# Redesigning a minibinder for an OmpR/PhoB-type domain

The target is an OmpR/PhoB-type domain-containing protein from the Terrabacteria group.

Target sequence: MYGNEGKIPLTPTEFKLLLTLAAKPGVVYSRLQLLETLEDGILNDERTVDAHISRIRKKIEDDPSDPVYIQTVYGFGYRFGDRL

Starting binder sequence: NREEELRRVERFIRIYAPFRRMLLELIEENMEEGSEGALREAREYAELLEEVNAIYRRLLRARERLRAQ

Computed backbone of the complex, before any changes:
């Protein structure tokens, strides 16, 4: 999973987003809710969340275009691992 | 359905095990480097490891309960 292609491991911020989602699998988090879990306030808009999710997917998904761990719920946000 | 729940719990255990291993390795690497920045990152990874461990323990307990039924 991690580093299976020799790529850079997840940063602490990326882990925090991943773990926020993974703590409640199947729960849909809006981009704003995910921004609120990042305490440092560096993230100024919802597109920053999308960029973080994209980077996480590249690092942990076998196929980022068909993700299994972090799933987009179009129109609502993101959730963790509800395809079992 | 208990069998579906058990399969889901076992899947999540398989997902979380490598997260624990990766965080442990990142802590070790940063502790060995030892710079002020590396030690700061190691503390951040350690806090995340505590969160992962809490989730992992809940999953293991759920698996035991479901297997006992």
């Amino acid at each position: 999973m991690y580093g299976n292609e020799g790529k850079i491991p997840l940063t602490p911020t990326e882990f925090k987003l991943l773990l926020t989602l993974a703590a409640k699998p199947g729960v849909v988090y809006s981009r704003l809710q995910l921004l609120e879990t990042l305490e440092d306030g560096i993230l100024n808009d919802e597109r920053t969340v999308d960029a973080h999710i994209s980077r996480i997917r590249k690092k942990i998904e076998d196929d980022p275009s068909d993700p299994v761990y972090i799933q987009t719920v179009y129109g609502f946000g993101y959730r963790f691992g509800d395809r079992l | 359905n208990r069998e579906e729940e058990l399969r889901r719990v076992e899947r999540f255990i398989r997902i979380y095990a490598p997260f624990r291993r990766m965080l442990l390795e990142l802590i070790e690497e940063n502790m060995e480097e030892g710079s002020e920045g590396a030690l700061r990152e190691a503390r951040e990874y350690a806090e995340l490891l505590e969160e992962v461990n809490a989730i992992y323990r809940r999953l293991l307990r759920a698996r035991e309960r479901l297997r006992a039924q």

All structures here are computed, and the effect of each substitution is inferred from a prediction rather than measured.

1. Let's talk about Phe12Glu, in the binder's first helix. It is predicted to help binding. Phe12 rests against the target's Pro25, whereas the glutamate finds no steady partner. Elsewhere, binder Phe19 picks up target Phe15 and Ala22, binder Arg11 reaches target Asp82, and binder Ile15 leaves target Tyr69. The benefit may come from the helix settling differently. Glu12 carries forward.

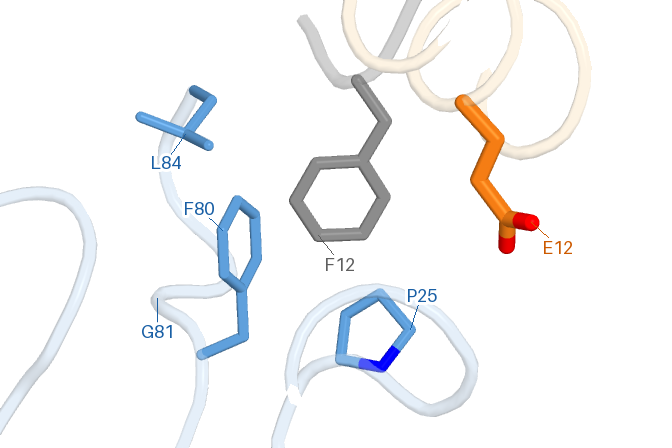
Phe12Glu near target Pro25, Phe80, Gly81 and Leu84, with the old side chain gray, the new one orange and the target's residues blue. The close-ups each come from a single predicted structure, whose polar contacts are dashed; the description keeps to bonds found in a majority of the models.

2. Provided Glu32Arg is present, the binder's predicted hold stays about the same. Neither side chain makes steady contact from this spot in the first helix, which probably explains why reversing the charge matters so little. Binder Glu41 gains a contact with target Pro12, but the running best is unchanged.

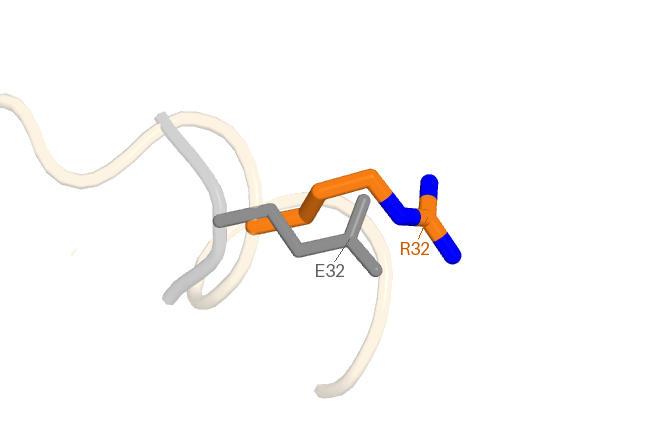
Glu32Arg, with no target residue close enough to draw.

3. Leu48Val is likely, relative to the running best, very detrimental to binding. From the second helix, Leu48 nestles among the target's Pro12, Phe15, Lys16 and Leu19. With valine, the complex cannot be modelled confidently. Valine is shorter and less comfortable in a helix, so it may leave this hollow underfilled. Leucine stays.

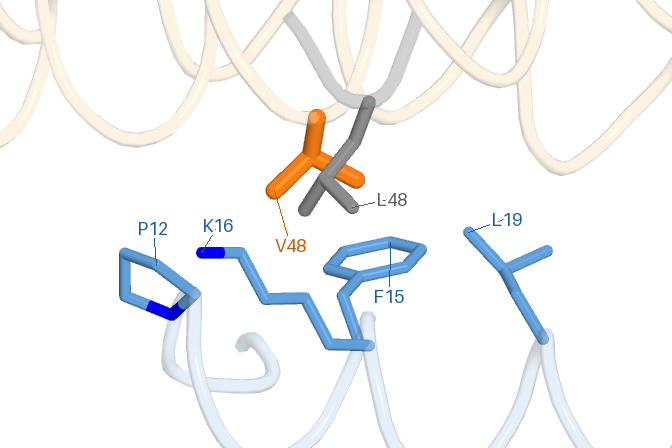
Leu48Val among target Pro12, Phe15, Lys16 and Leu19.

4. With Val52Leu, this binder is predicted to grip the target less well. Both side chains touch target Leu19 from the second helix, so the extra carbon buys no new partner. The contacts alone don't explain the decline, though space may be tight. Valine stays.

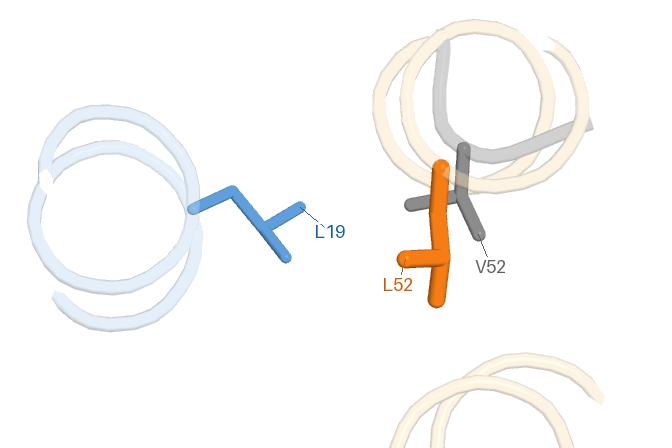
Val52Leu beside target Leu19.

5. Let's talk about Phe19Asp and Tyr45Ser together. They are predicted to hurt binding badly. In the first helix, Phe19 lies against target Phe15, Leu18, Leu19 and Ala22. In the second, Tyr45 leans on target Thr11 and Pro12 and hydrogen-bonds to the backbone of target Leu10. Swapping both rings for small polar groups leaves no reliable pose, and either loss could be responsible. The pair is dropped.

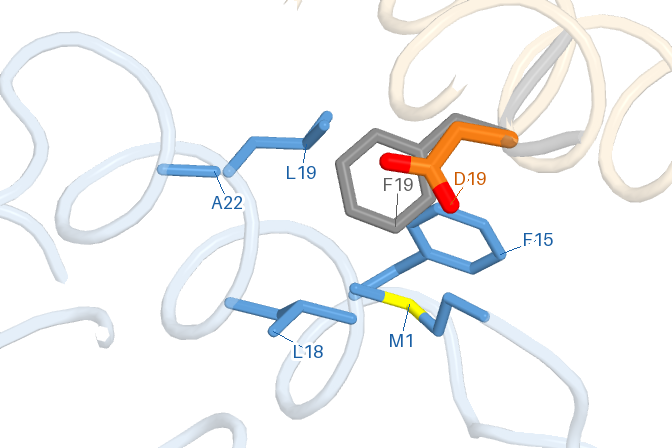
Phe19Asp, overlaid on the earlier design's pose, near target Met1, Phe15, Leu18, Leu19 and Ala22.

6. Provided Val52Ile is present, the predicted hold loosens sharply. Valine's contact with target Leu19 gives way to an uncertain placement of the whole binder. Both larger side chains have now done worse, which suggests little spare room here. Valine stays again.

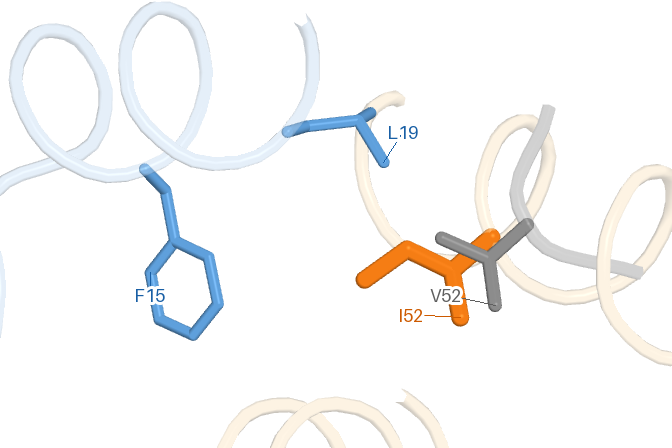
Val52Ile near target Phe15 and Leu19.

7. Leu48Tyr is likely to be very detrimental to binding compared with the running best, and is discarded. No trustworthy complex emerges. The hollow formed by target Pro12, Phe15, Lys16 and Leu19 seems to suit leucine's shape, accepting neither the smaller valine nor a bulky ring with a hydroxyl.

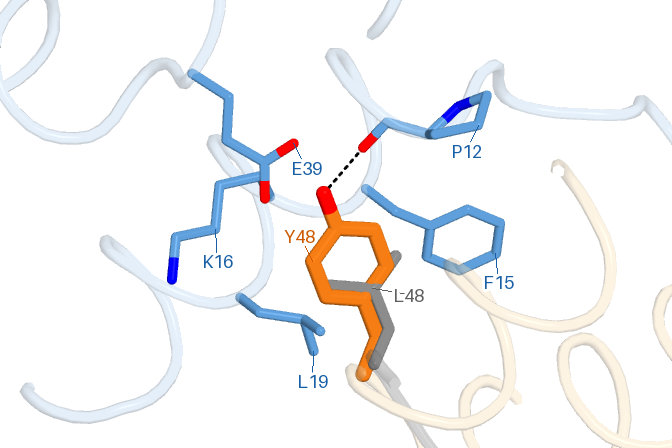
Leu48Tyr near target Pro12, Phe15, Lys16, Leu19 and Glu39.

8. With Arg11Lys and Tyr45Phe, the modelled grip is about the same. Arg11, in the first helix, hydrogen-bonds to the backbone of target Asp82, while lysine has no steady contact. Phe45 gives up the bond to target Leu10, but keeps Thr11 and Pro12 and adds Phe15. Other packing shifts too, with binder Ile15 trading target Phe80 for Pro25. Both hydrogen bonds look dispensable, although gains may be masking losses. The running best stands.

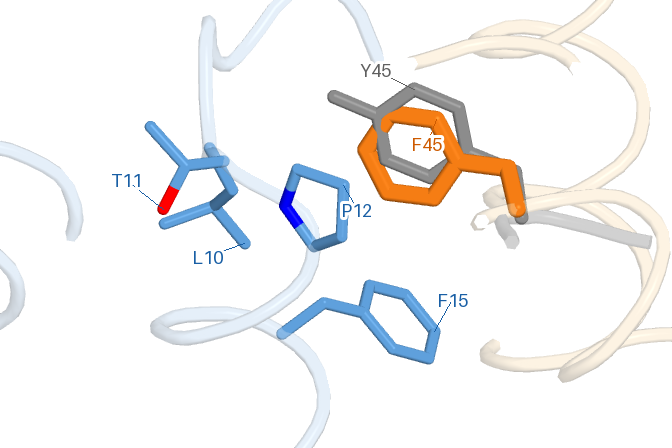
Tyr45Phe beside target Leu10, Thr11, Pro12 and Phe15.

9. Let's talk about Phe19Tyr. It is predicted to hurt binding severely, so phenylalanine stays. Adding just a hydroxyl leaves the binder without a dependable pose. The ring's neighbors, target Phe15, Leu18, Leu19 and Ala22, are all nonpolar, and burying a hydroxyl among them probably costs space and contact with water.

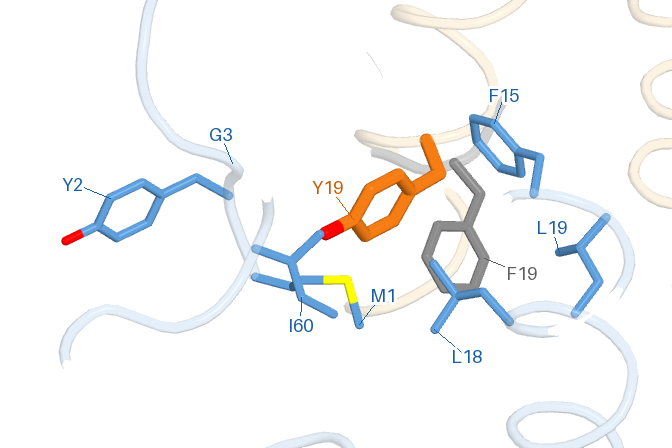
Phe19Tyr, overlaid on the earlier design's pose, near target Met1, Phe15, Leu18, Leu19 and Ile60.

10. Provided Glu41Met and Leu48Tyr are both present, the hold is expected to loosen drastically. Glu41, in the second helix, only grazes target Pro12, whereas Leu48 is well embedded. The new pose is unreliable. Leu48Tyr did this by itself in candidate 7, so we learn only that methionine doesn't rescue it. Neither is kept.

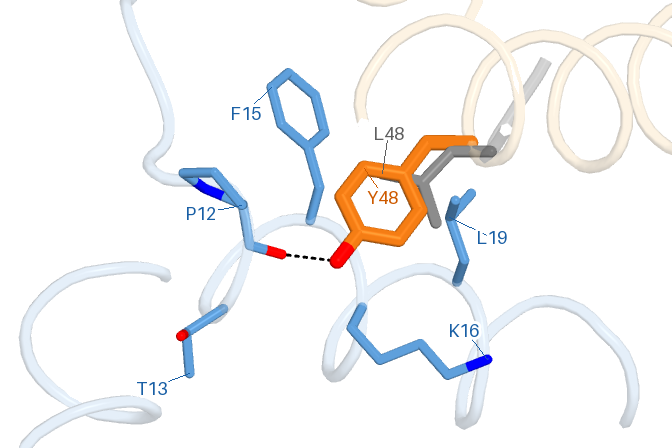
Leu48Tyr near target Pro12, Thr13, Phe15, Lys16 and Leu19.

11. Met22Leu is likely to weaken binding greatly relative to the running best. Met22 reaches from the first helix to target Phe15, and with leucine the binder finds no convincing placement. Both are hydrophobic, but a flexible, unbranched methionine may fit against that ring in a way leucine cannot. Methionine stays.

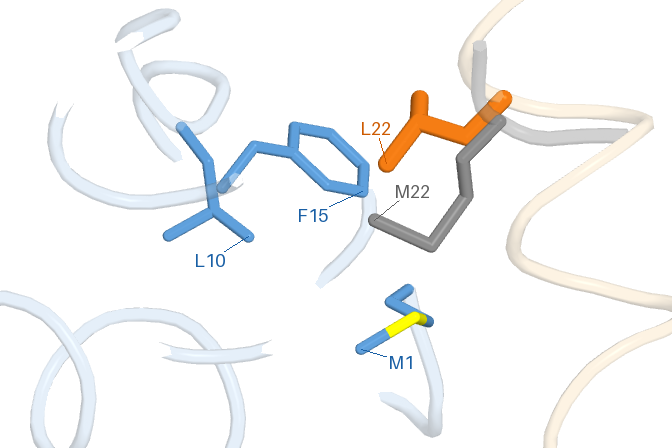
Met22Leu near target Met1, Leu10 and Phe15.

12. With Tyr45Gly, the predicted grip is far worse, and the docking becomes uncertain. Glycine removes the side chain covering target Thr11 and Pro12, along with its bond to Leu10, and may also destabilize the binder's helix. Since phenylalanine was tolerated in candidate 8, the ring probably matters more than the hydroxyl. Tyrosine stays.

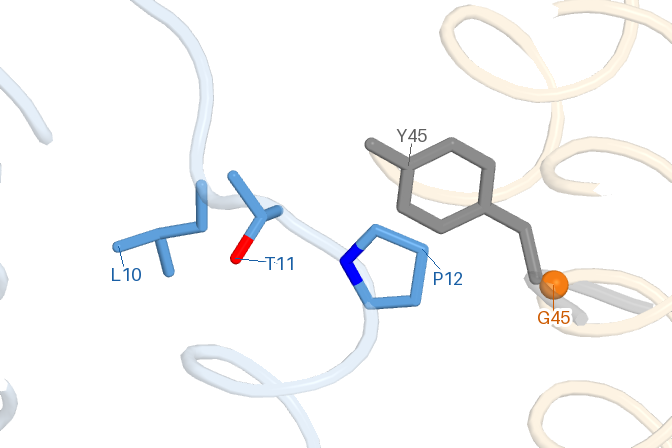
Tyr45Gly, overlaid on the earlier design's pose, beside target Leu10, Thr11 and Pro12.

13. Let's talk about Arg11Tyr. It is predicted to help binding. Arginine engages only target Asp82, while tyrosine spreads along Gly81, Asp82, Arg83 and Leu84 and hydrogen-bonds to the Gly81 backbone. Binder Glu12 now touches target Pro25, and binder Ile15 regains target Tyr69. A broad ring seems to suit this end of the target chain better than a flexible positive charge. Tyr11 joins the running best.

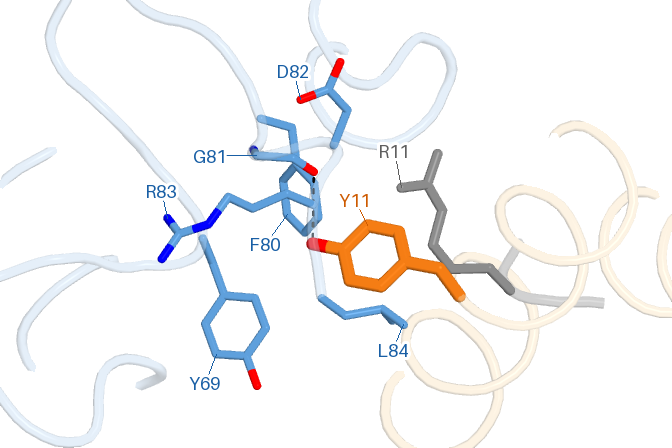
Arg11Tyr near target Tyr69, Phe80, Gly81, Asp82, Arg83 and Leu84.

14. Provided Leu23Tyr and Leu26Arg are present, the modelled hold loosens greatly. Both leucines sit in the first helix and touch target Phe15, with Leu26 also meeting Pro9. The variant has no well-defined pose. Crowding at 23 or a charge on this greasy patch at 26 could be to blame. Both substitutions are discarded.

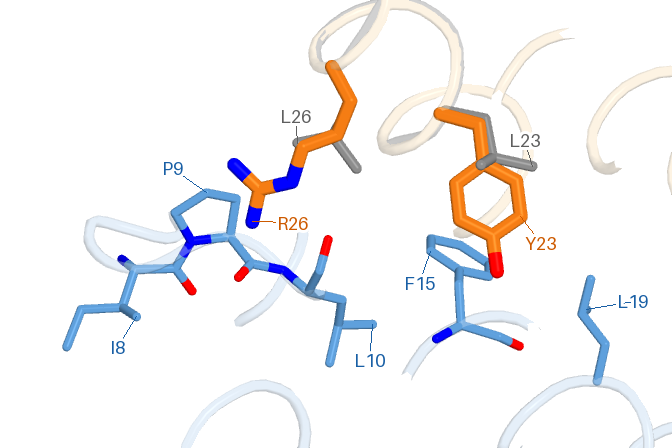
Leu23Tyr and Leu26Arg, overlaid on the earlier design's pose, near target Ile8, Pro9, Leu10, Phe15 and Leu19.

15. Phe19Ile is likely, relative to the running best, very detrimental to binding. Isoleucine keeps target Phe15, Leu18 and Leu19, but misses Met1, Ala22 and Phe80, which phenylalanine reaches in the running best. Binder Tyr45 gains target Phe15 without making up the difference. Being hydrophobic is apparently not enough without the ring's reach. Phenylalanine stays.

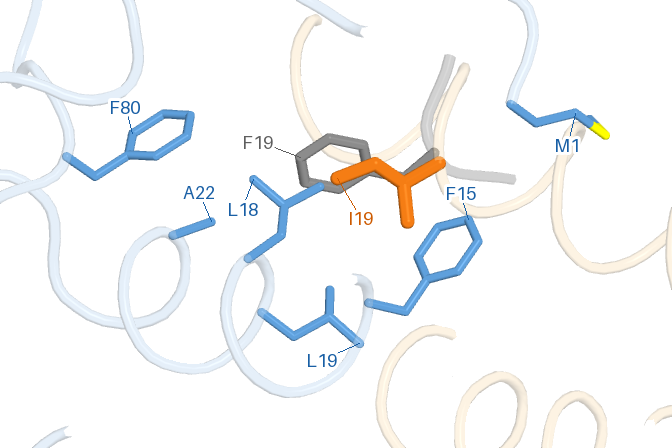
Phe19Ile among target Met1, Phe15, Leu18, Leu19, Ala22 and Phe80.

16. With Phe19Gln, the binder is expected to grip far worse, and its position can't be pinned down. Glutamine offers a polar amide to the nonpolar pocket around target Phe15 and Leu18. Every replacement so far points to a need for both phenylalanine's shape and its lack of polarity, and it is retained.

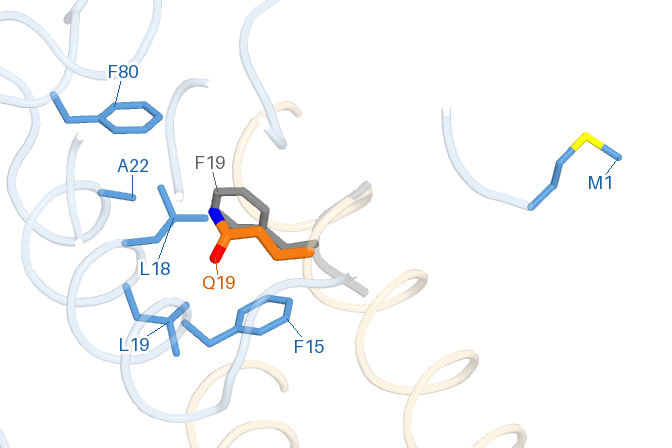
Phe19Gln among target Met1, Phe15, Leu18, Leu19, Ala22 and Phe80.

17. Let's talk about Glu25Tyr with Leu26Ile, both in the first helix. They are predicted to hurt binding badly. Position 25 has no steady target contact before or after. Ile26 keeps target Pro9 but loses Phe15, and binder Ile15 slips off target Tyr69. Losing Phe15 is a plausible cause, though the substitutions aren't tested separately. Neither carries forward.

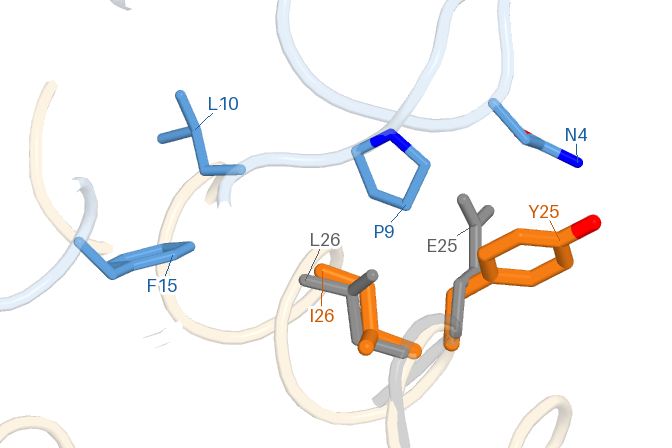
Glu25Tyr and Leu26Ile near target Asn4, Pro9, Leu10 and Phe15.

18. Provided Arg14Leu and Leu26Tyr are present, the predicted hold tightens. Position 14, in the first helix, just brushes target Leu84 either way. Tyr26 keeps target Pro9 and Phe15, adds Leu10 and hydrogen-bonds to its backbone. A ring tipped with a hydroxyl can satisfy both nonpolar side chains and an exposed backbone, so tyrosine looks the likelier contributor, but its share isn't isolated. Both carry forward.

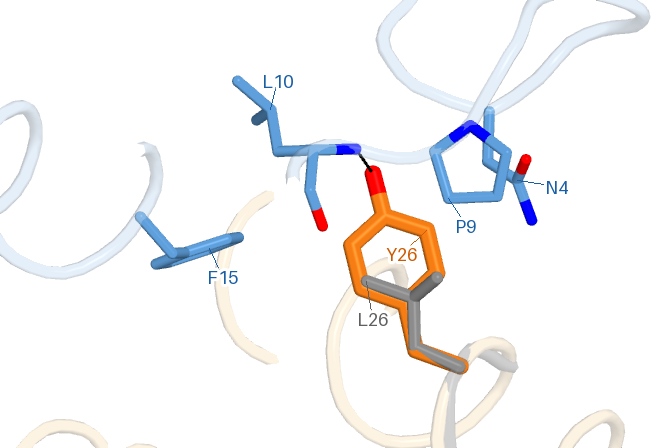
Leu26Tyr near target Asn4, Pro9, Leu10 and Phe15.

19. Tyr16Met with Pro18Thr is likely, relative to the running best, beneficial for binding. In the first helix, Met16 trades tyrosine's hydrogen bond to the target Ala22 backbone for packing against Leu19 and Ala22. Thr18 meets target Met1, where proline had no steady contact, and removing proline may relax the helix. Binder Glu51 gains a salt bridge to target Lys16 and touches Leu19. Meanwhile, binder Tyr11 loses its bond to target Gly81, and binder Leu48 leaves target Leu19. The credit can't be divided, and both are kept.

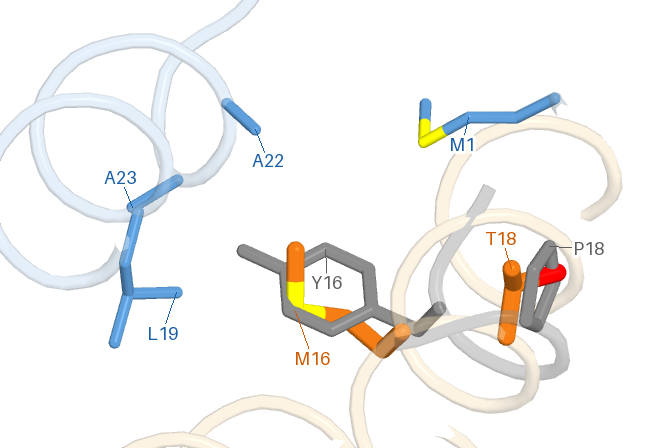
Tyr16Met and Pro18Thr near target Met1, Leu19, Ala22 and Ala23.

Candidate 19 is the best design overall, carrying Arg11Tyr, Phe12Glu, Arg14Leu, Tyr16Met, Pro18Thr and Leu26Tyr. Its interface is confidently modelled, and it is predicted to bind far better than the starting design.

Final binder sequence: NREEELRRVEYEILIMATFRRMLLEYIEENMEEGSEGALREAREYAELLEEVNAIYRRLLRARERLRAQ

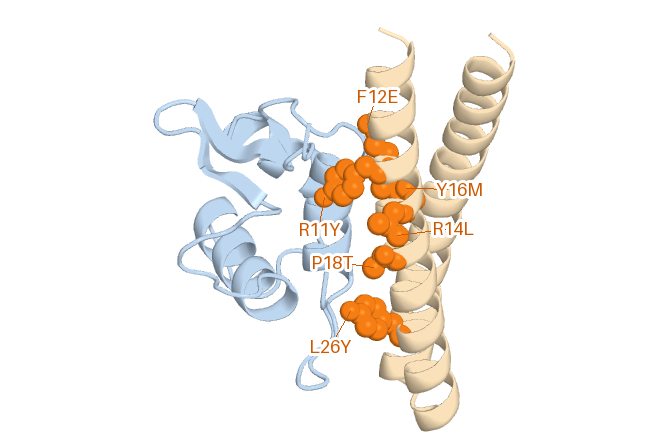
The final complex, with the target pale blue, the binder pale orange and side chains that differ from the start as orange spheres.

## What this target wants from a binder

The predictions favor closely fitted hydrophobic side chains over the target helix that bears Pro12, Phe15, Leu18, Leu19 and Ala22. On the binder, that means phenylalanine at 19, flexible methionine at 22, leucine at 48, compact valine at 52 and an aromatic ring at 45. Leu23 also rests on target Phe15, though it was never varied alone.

Around that core, the predictions favor tyrosine at binder position 11, against target Asp82 and Arg83, and glutamate over phenylalanine at 12. Tyr26, bonded to the target Leu10 backbone, is supported only as a pair with Leu14, and Met16 only with Thr18. Binder Glu51 complements target Lys16 in the final model, but is untested.

The predictions argue against polar or smaller residues at binder position 19, enlarging 52, shrinking or enlarging 48, and stripping the ring from 45. Even conservative swaps such as Met22Leu and Val52Ile are predicted to cost a great deal of binding, so shape appears to matter here as much as hydrophobicity.